Designing a minibinder against a bacterial zinc-binding protein

Target sequence: MKKVIVLPCSGIGKPAGEIGRQAAYTLADQLRPEQCVRICLARLMIDEPDSVSLVRDNLVITLDGCPEDCARKNVERIKNKVNHAFHVTDFMNQFPELKPEGILNLGEDGSHLATRLAEHLAAEVDRLTGEGA

Starting binder sequence: MRDYLERAKALLLRRFGDERAIEIVEELAKQGISPRKLREQVVDVILSMAMKYGVPVKELLKENFGELVREASQ

Folding the sequences together gives this model.
């Protein structure tokens, strides 16, 4: 069975980057540890062979926190397309009452956003692997 | 930028002793990406190591990592 590679961007200019990172950690380490593998963007940017192979050979979800879409673009350098490319800000906009405190220290609301995003992504992992469909 | 990278590599060595993370930073520097993007990637590598080794990010932010983050956030 193919894995789902979860690839958050490296953004630190806005809370969206850390929300994406924390969501990826929760998804891969807690919610779907048998199905998901998380990798960091830097390993793809340097063409690390194991990371490139993981992306090439498996399903991929990207989490981009800024409009430059660095995570998606780096995956597309390796394969034709990403299985699902998320914009973290689009998700955040669905919960305008949750206000992250800082860019790395998210606070209670920012942590709730990350958890809700991880739960949403777990459903997408199920859909992509055929377990929820 | 040379000073930024040396401070980052020194932090990675001192706090984590993770030679692979240092290699990643060195390889990133060769990619020809903008200084802004390079600083972001370097901070992200350090965040990844904090997660891997269970080091609280708040503690790192009180050290020279805080300066690295501030410089990368501009």

Every structure here, and every rise, fall or tie in binding, is a computed estimate and not a measurement.

1. Would changing the binder's R to E at position 20, E to R at position 40 and D to E at position 44 likely compromise its hold on the target? Yes, a large loss is predicted. Binder position 20 trades a salt bridge with target E48 for one with target R43, and now faces E48 with a like charge. Binder E44 loses the hydrogen bond to target S10 and the salt bridge to R21, while binder R40 rests against target I12. No single substitution can be blamed, and the starting design stays.

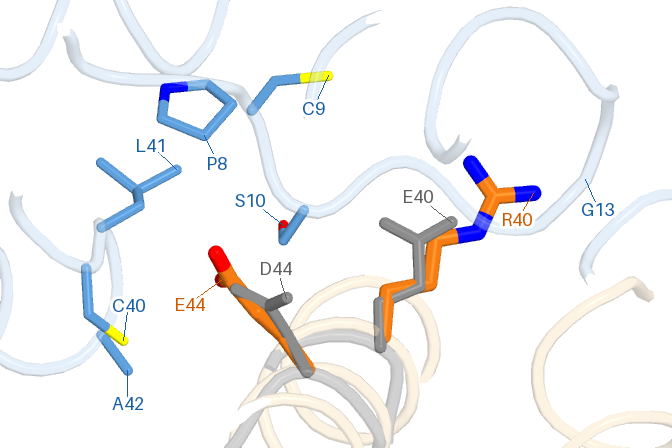
D to E at position 44 and E to R at position 40 near target S10 and C40, with old side chains gray, new ones orange and target residues blue. These views use one predicted model apiece and draw its polar contacts as dashes; the text follows the consensus of the predictions, so the two can differ.

2. Which direction does binding move with L to W at position 28, V to I at position 45 and L to I at position 47? Sharply downward, in the prediction. Originally, binder L28 lies against target A42 and I46, V45 grazes A42, and L47 meets R21 and L104. The candidate cannot be placed reliably on the target, so its contacts are unknown. Crowding by tryptophan is one possible cause.

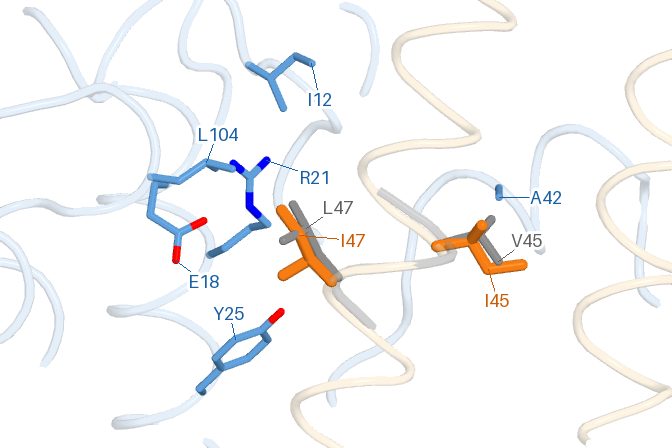
L to I at position 47 and V to I at position 45, laid onto the earlier pose near target R21, A42 and L104.

3. Up, down or flat: how do R to T at position 36 and E to I at position 40 affect predicted binding? Down, by a lot. Binder I40 fits more closely against target S10 and I12, but the short, neutral T36 gives up the salt bridge to target E68. That lost charge pair may outweigh the added packing.

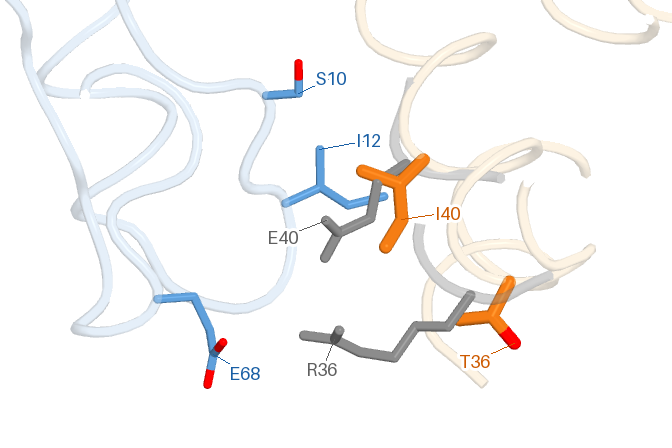
E to I at position 40 and R to T at position 36, with target S10, I12 and E68.

4. Is binding stronger or weaker with S to D at position 48? Stronger, as modelled. The serine, on the binder's third helix, has no lasting contact with the target. Aspartate forms a salt bridge with target R38 and lies against C40, so the gain probably comes from giving that arginine an oppositely charged partner. This candidate becomes the best design so far.

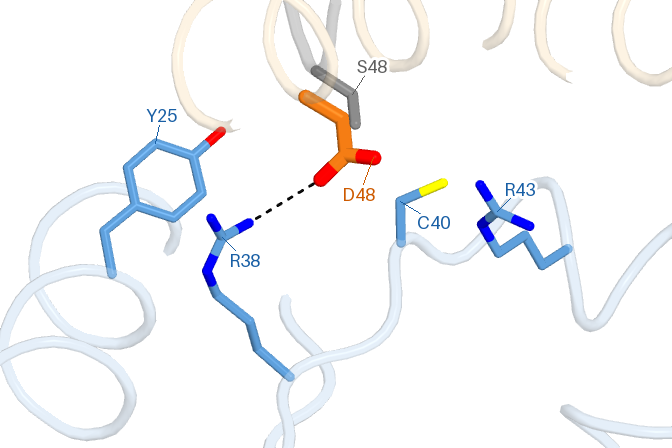
S to D at position 48, with target Y25, R38, C40 and R43.

5. Are Q to N at position 31 and K to Y at position 37 worth making? Not for binding, as little change is expected. Binder position 31 exchanges contact with target I46 for a hydrogen bond to the M45 backbone. Binder K37 only skims target E68 here, whereas tyrosine settles against M45 and C70. The new contacts bring no net gain, and neither substitution is kept.

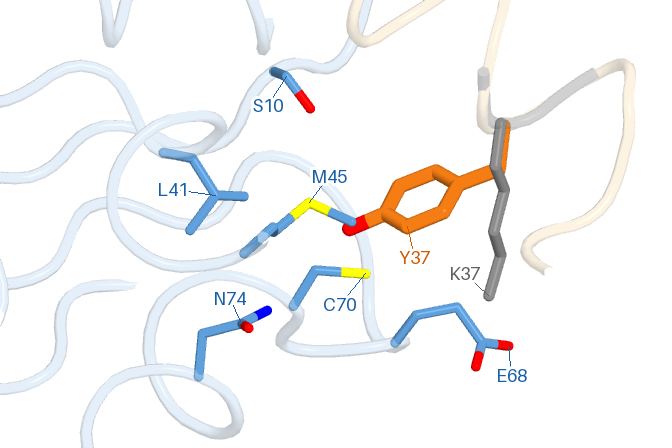
K to Y at position 37, with target M45, E68 and C70.

6. Are Q to R at position 31 and K to S at position 58 likely to harm binding? No, they are predicted to help. Binder R31, on the second helix, keeps the contact with target I46 and adds a hydrogen bond to its backbone and a salt bridge to D47. Binder position 58 makes no regular contact either way, so the long, positive arginine is the likelier contributor, though it is not tested alone. Both substitutions join the best design so far.

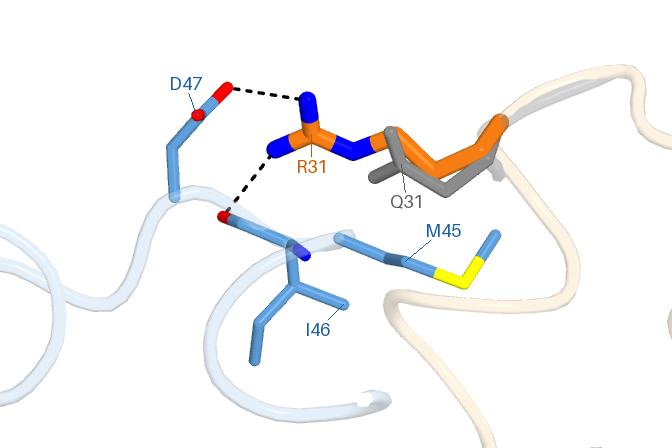
Q to R at position 31, with target M45, I46 and D47.

7. Would R to L at position 31 and E to M at position 40 likely loosen the binder's hold? Unlikely; the computed hold stays about the same. Binder L31 drops the contacts with target I46 and D47 and leans on M45, while binder M40 touches target I12 as glutamate did. Nonpolar packing may make up for the lost polar bonds, so the D47 salt bridge looks replaceable. The candidate is not carried forward.

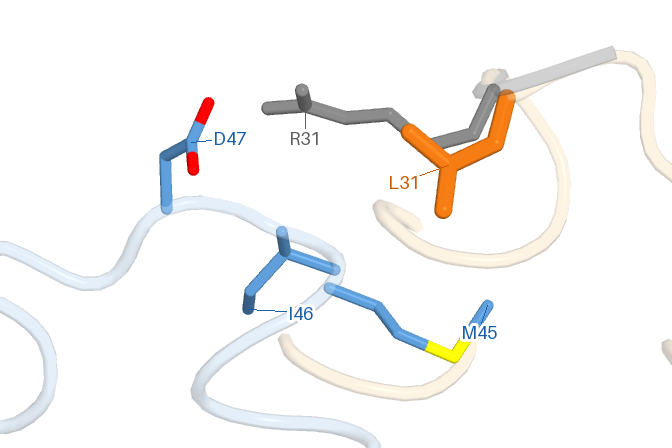
R to L at position 31, with target M45, I46 and D47.

8. Which way does binding move with R to F at position 20 and F to M at position 65? Far downward, by prediction. Binder F20 lies against target R43 but cannot keep the salt bridge to E48. Binder M65 loses the light contact with target L104, and the whole binder shifts its position. Either substitution could be responsible.

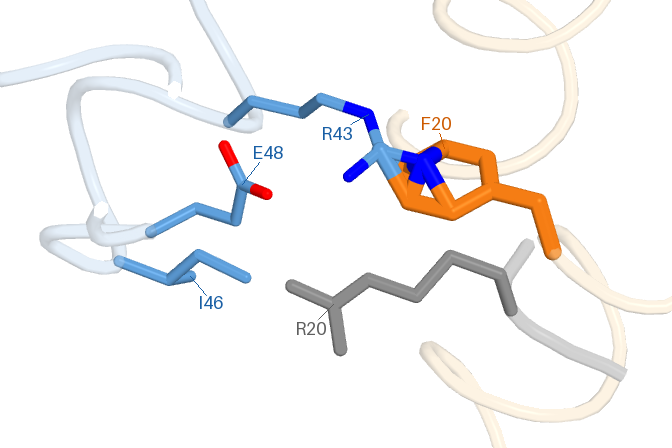
R to F at position 20, with target R43, I46 and E48.

9. Up, down or flat: what do E to M at position 27, R to Y at position 36 and F to R at position 65 do to modelled binding? Down. Binder M27 still meets target I46, but Y36 loses the bridge to target E68 and R65 loses touch with L104. Binder R31 moves its hydrogen bond from the backbone of target I46 to that of M45. New contacts from binder E40 to target S10 and binder V57 to target L104 apparently do not compensate.

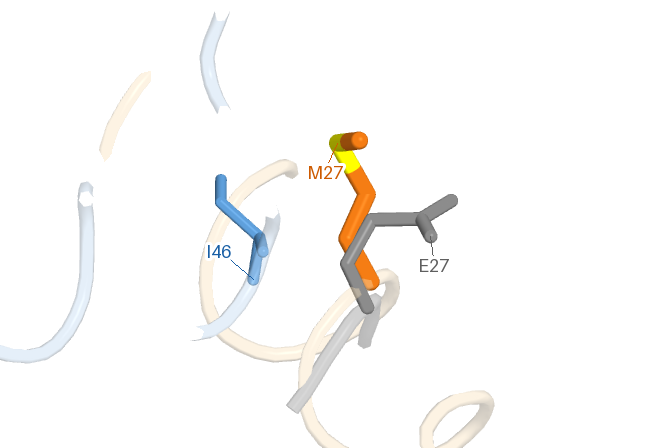
E to M at position 27, with target I46.

10. Is binding stronger or weaker with R to E at position 31, E to P at position 40 and F to A at position 65? Much weaker, according to the prediction. No trustworthy bound structure emerges, so explanations are guesses. Glutamate could repel target D47, proline could distort the binder's third helix beside target I12, and alanine removes the ring that reached target L104.

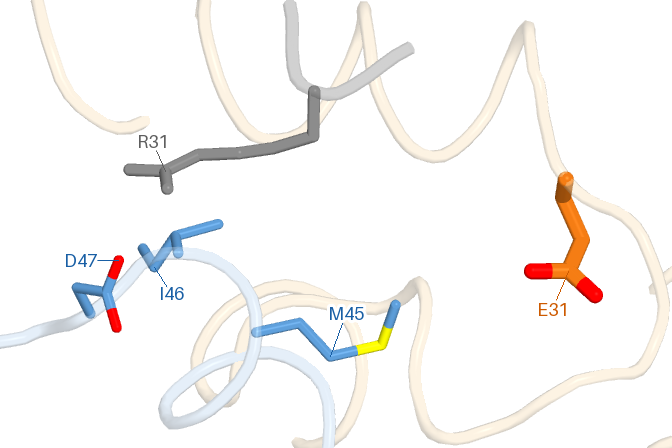
R to E at position 31, laid onto the earlier pose near target M45, I46 and D47.

11. Are K to E at position 37 and L to M at position 61 worthwhile? Not for binding, which is expected to stay level. Binder K37 bridges to target E68 in the best design so far, and glutamate loses that link. Binder M61 brushes target L104 just as leucine did. The lysine's salt bridge seems to contribute little, and neither substitution is kept.

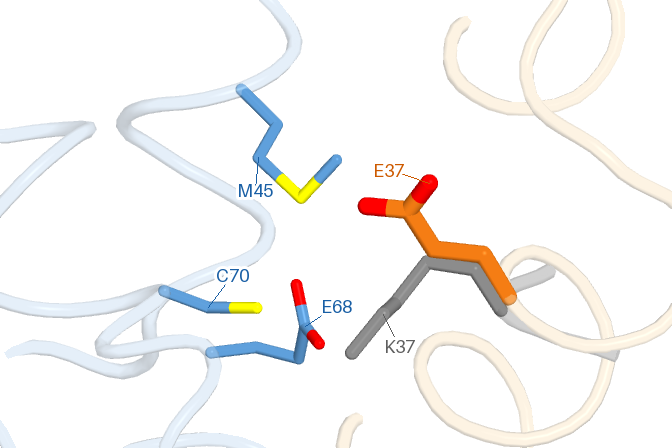
K to E at position 37, with target M45, E68 and C70.

12. Are D to I at position 44 and S to D at position 73 likely to be harmful? No, they are predicted to be neutral. Binder I44 gives up the hydrogen bond to target S10 and the bridge to R21, but nestles against both and against C40, so packing may stand in for polar bonds. Binder D73 stays at the fringe, near target I12 and G13. Elsewhere, binder L61 gains contact with target L104 and binder L47 loses target R21. The best design so far stands.

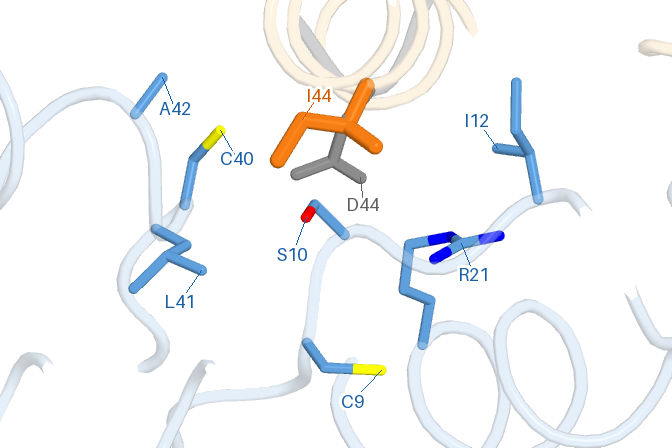
D to I at position 44, with target S10, R21 and C40.

13. Would I to M at position 24 likely compromise the hold? Unlikely; the modelled hold is about unchanged. Methionine covers target R43 and I46 as isoleucine does, suggesting that either nonpolar side chain serves. Binder D48 gains a salt bridge to target R43 while binder D44 loses its bridge to target R21. Isoleucine is retained.

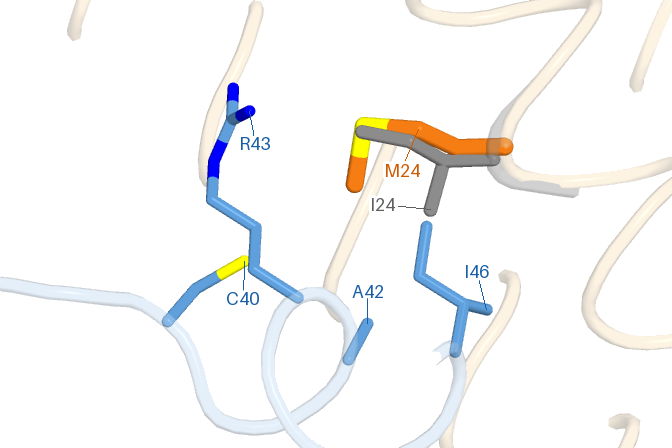
I to M at position 24, with target A42, R43 and I46.

14. Which direction does binding take with R to H at position 31 and I to L at position 33? Downward, as computed. Binder H31 touches target M45 and I46 and hydrogen-bonds to the M45 backbone, but has no bridge to D47. Binder L33, in a loop, keeps its contact with target M45. Since leucine at position 31 lost the same bridge without a net cost, the contacts do not fully explain this drop.

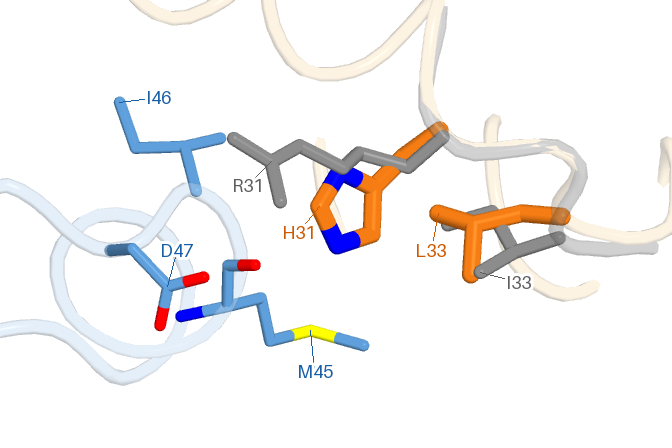
R to H at position 31 and I to L at position 33, with target M45, I46 and D47.

15. Up, down or flat: how does S to P at position 73 affect predicted binding? Flat. The serine only skirts target I12, G13 and I103. Proline still grazes I12, and binder E40 picks up contact with target S10. So near the binder's end, proline probably has little helix to disrupt. It is not adopted.

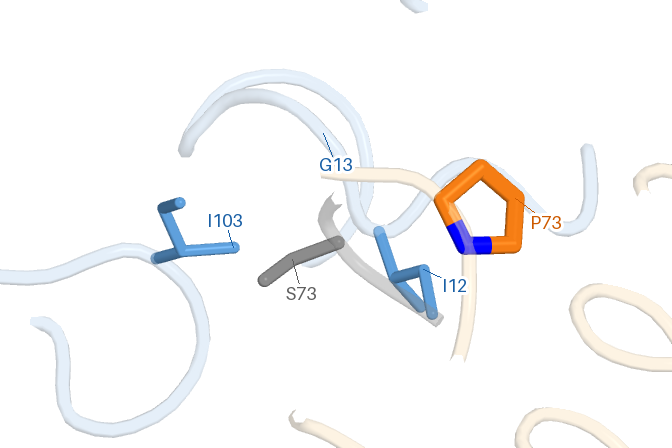
S to P at position 73, with target I12, G13 and I103.

16. Is binding stronger or weaker with R to H at position 20 and E to L at position 40? Weaker, in the model. Binder H20 makes a hydrogen bond to target E48 in place of the salt bridge. Binder L40 keeps contact with target I12, and binder D44 loses its hydrogen bond to target S10. Every candidate that replaces R20 fares worse, which points to its positive charge, although each carries other substitutions too.

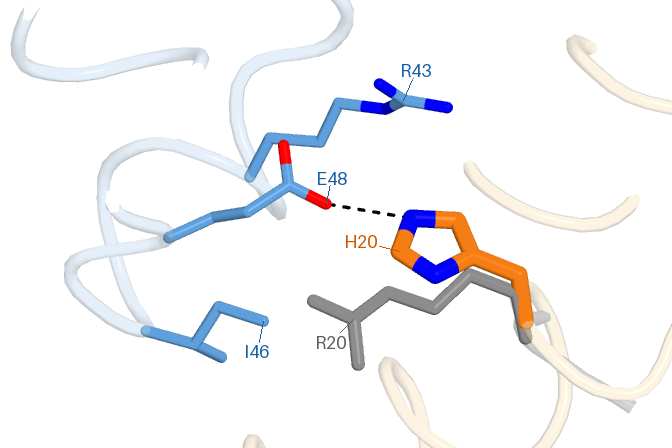
R to H at position 20, with target R43, I46 and E48.

17. Are E to D at position 27 and E to N at position 40 worth making? Not for binding; no real change is expected. The shorter side chains still reach target I46 and I12, respectively. Binder D44 again loses its hydrogen bond to target S10, which suggests that bond is dispensable. Both glutamates stay.

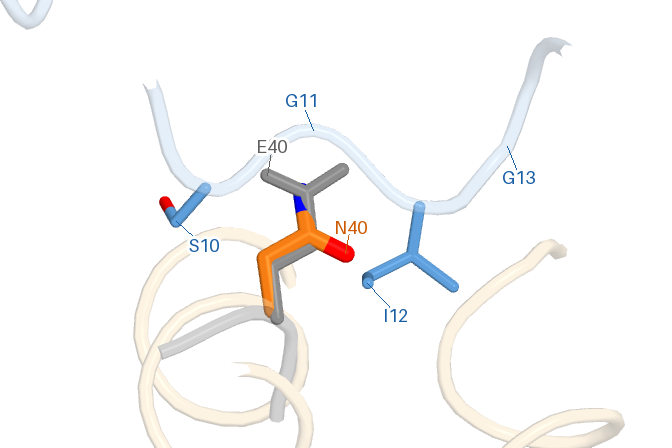
E to N at position 40, with target S10, G11, I12 and G13.

18. Is F to E at position 65 likely to be harmful? Yes, binding is predicted to fall. The phenylalanine, on the binder's fifth helix, lightly touches target L104, and glutamate loses that contact. Methionine, arginine and alanine here also appear in poorer candidates, but this substitution stands alone. The cost seems high for so faint a contact, so the ring may also support the binder's own fold.

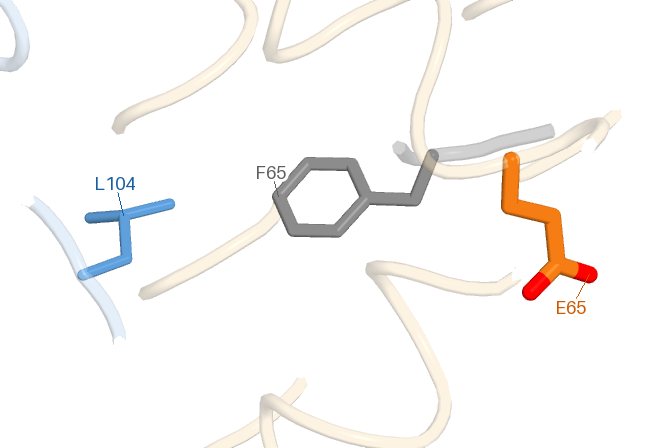
F to E at position 65, with target L104.

19. Would L to I at position 5, V to L at position 43 and M to A at position 51 likely compromise the hold? Unlikely; it is predicted to tighten. Binder I5 stays off the interface, while L43 and A51 keep their contacts with target I12 and Y25. Binder E40 gains a hydrogen bond to target S10 and lies against S10 and G11, as binder D44 loses its bond to S10 and binder L47 leaves target L104. The third helix may seat better, but no one substitution can take the credit. All three are kept.

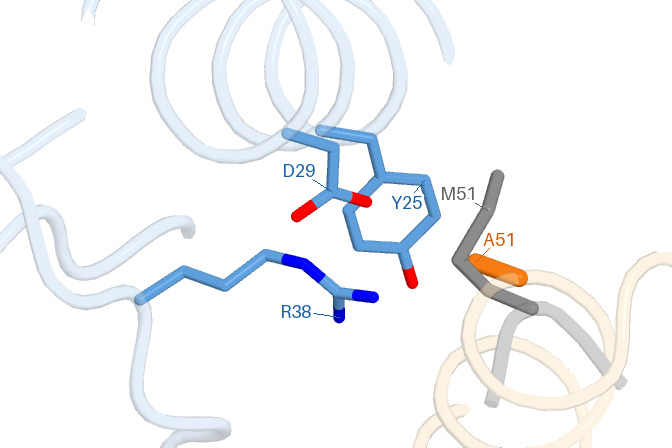
M to A at position 51, with target Y25, D29 and R38.

Candidate 19 is the best overall, combining its substitutions with those of candidates 4 and 6. It is predicted to bind far better than the starting design, with a confidently modelled interface.

Final binder sequence: MRDYIERAKALLLRRFGDERAIEIVEELAKRGISPRKLREQVLDVILDMAAKYGVPVSELLKENFGELVREASQ

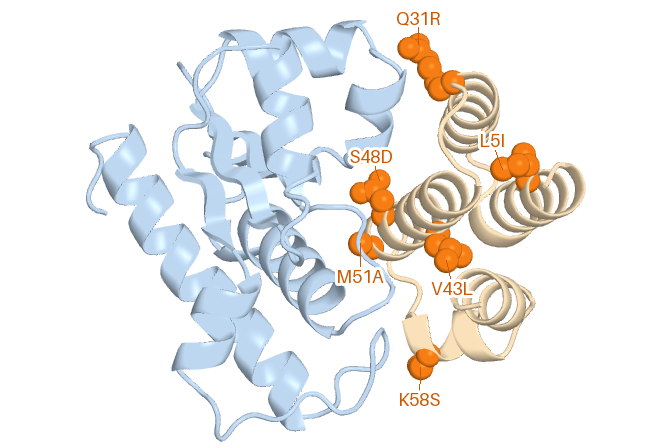
The final complex, with the target pale blue, the binder pale orange and side chains that differ from the start as orange spheres.

The predictions favor a binder that covers this target's nonpolar patches and matches nearby charges. On the second helix and adjoining loop, nonpolar I24, L28 and I33, together with E27, cover target A42, M45 and I46. Arginine is favored at binder position 20, facing target E48, and at position 31, facing D47, though leucine may also serve at 31.

On the third helix, the clearest single gain is aspartate at position 48, paired with target R38. Binder E40 and Q41 hydrogen-bond to target S10, and D44 pairs with target R21, although positions 40 and 44 accept some nonpolar replacements. Binder L43, L47 and the small A51 meet target I12, R21 and Y25, respectively, while binder L61, F65 and V69 gather around target L104.

The predictions argue against replacing binder F65 and, less directly, R20 or R36. Tryptophan at position 28, glutamate at 31 and proline at 40 are also suspect, though each is seen only alongside other substitutions. Changes at binder positions 37 and 73 offer no expected gain.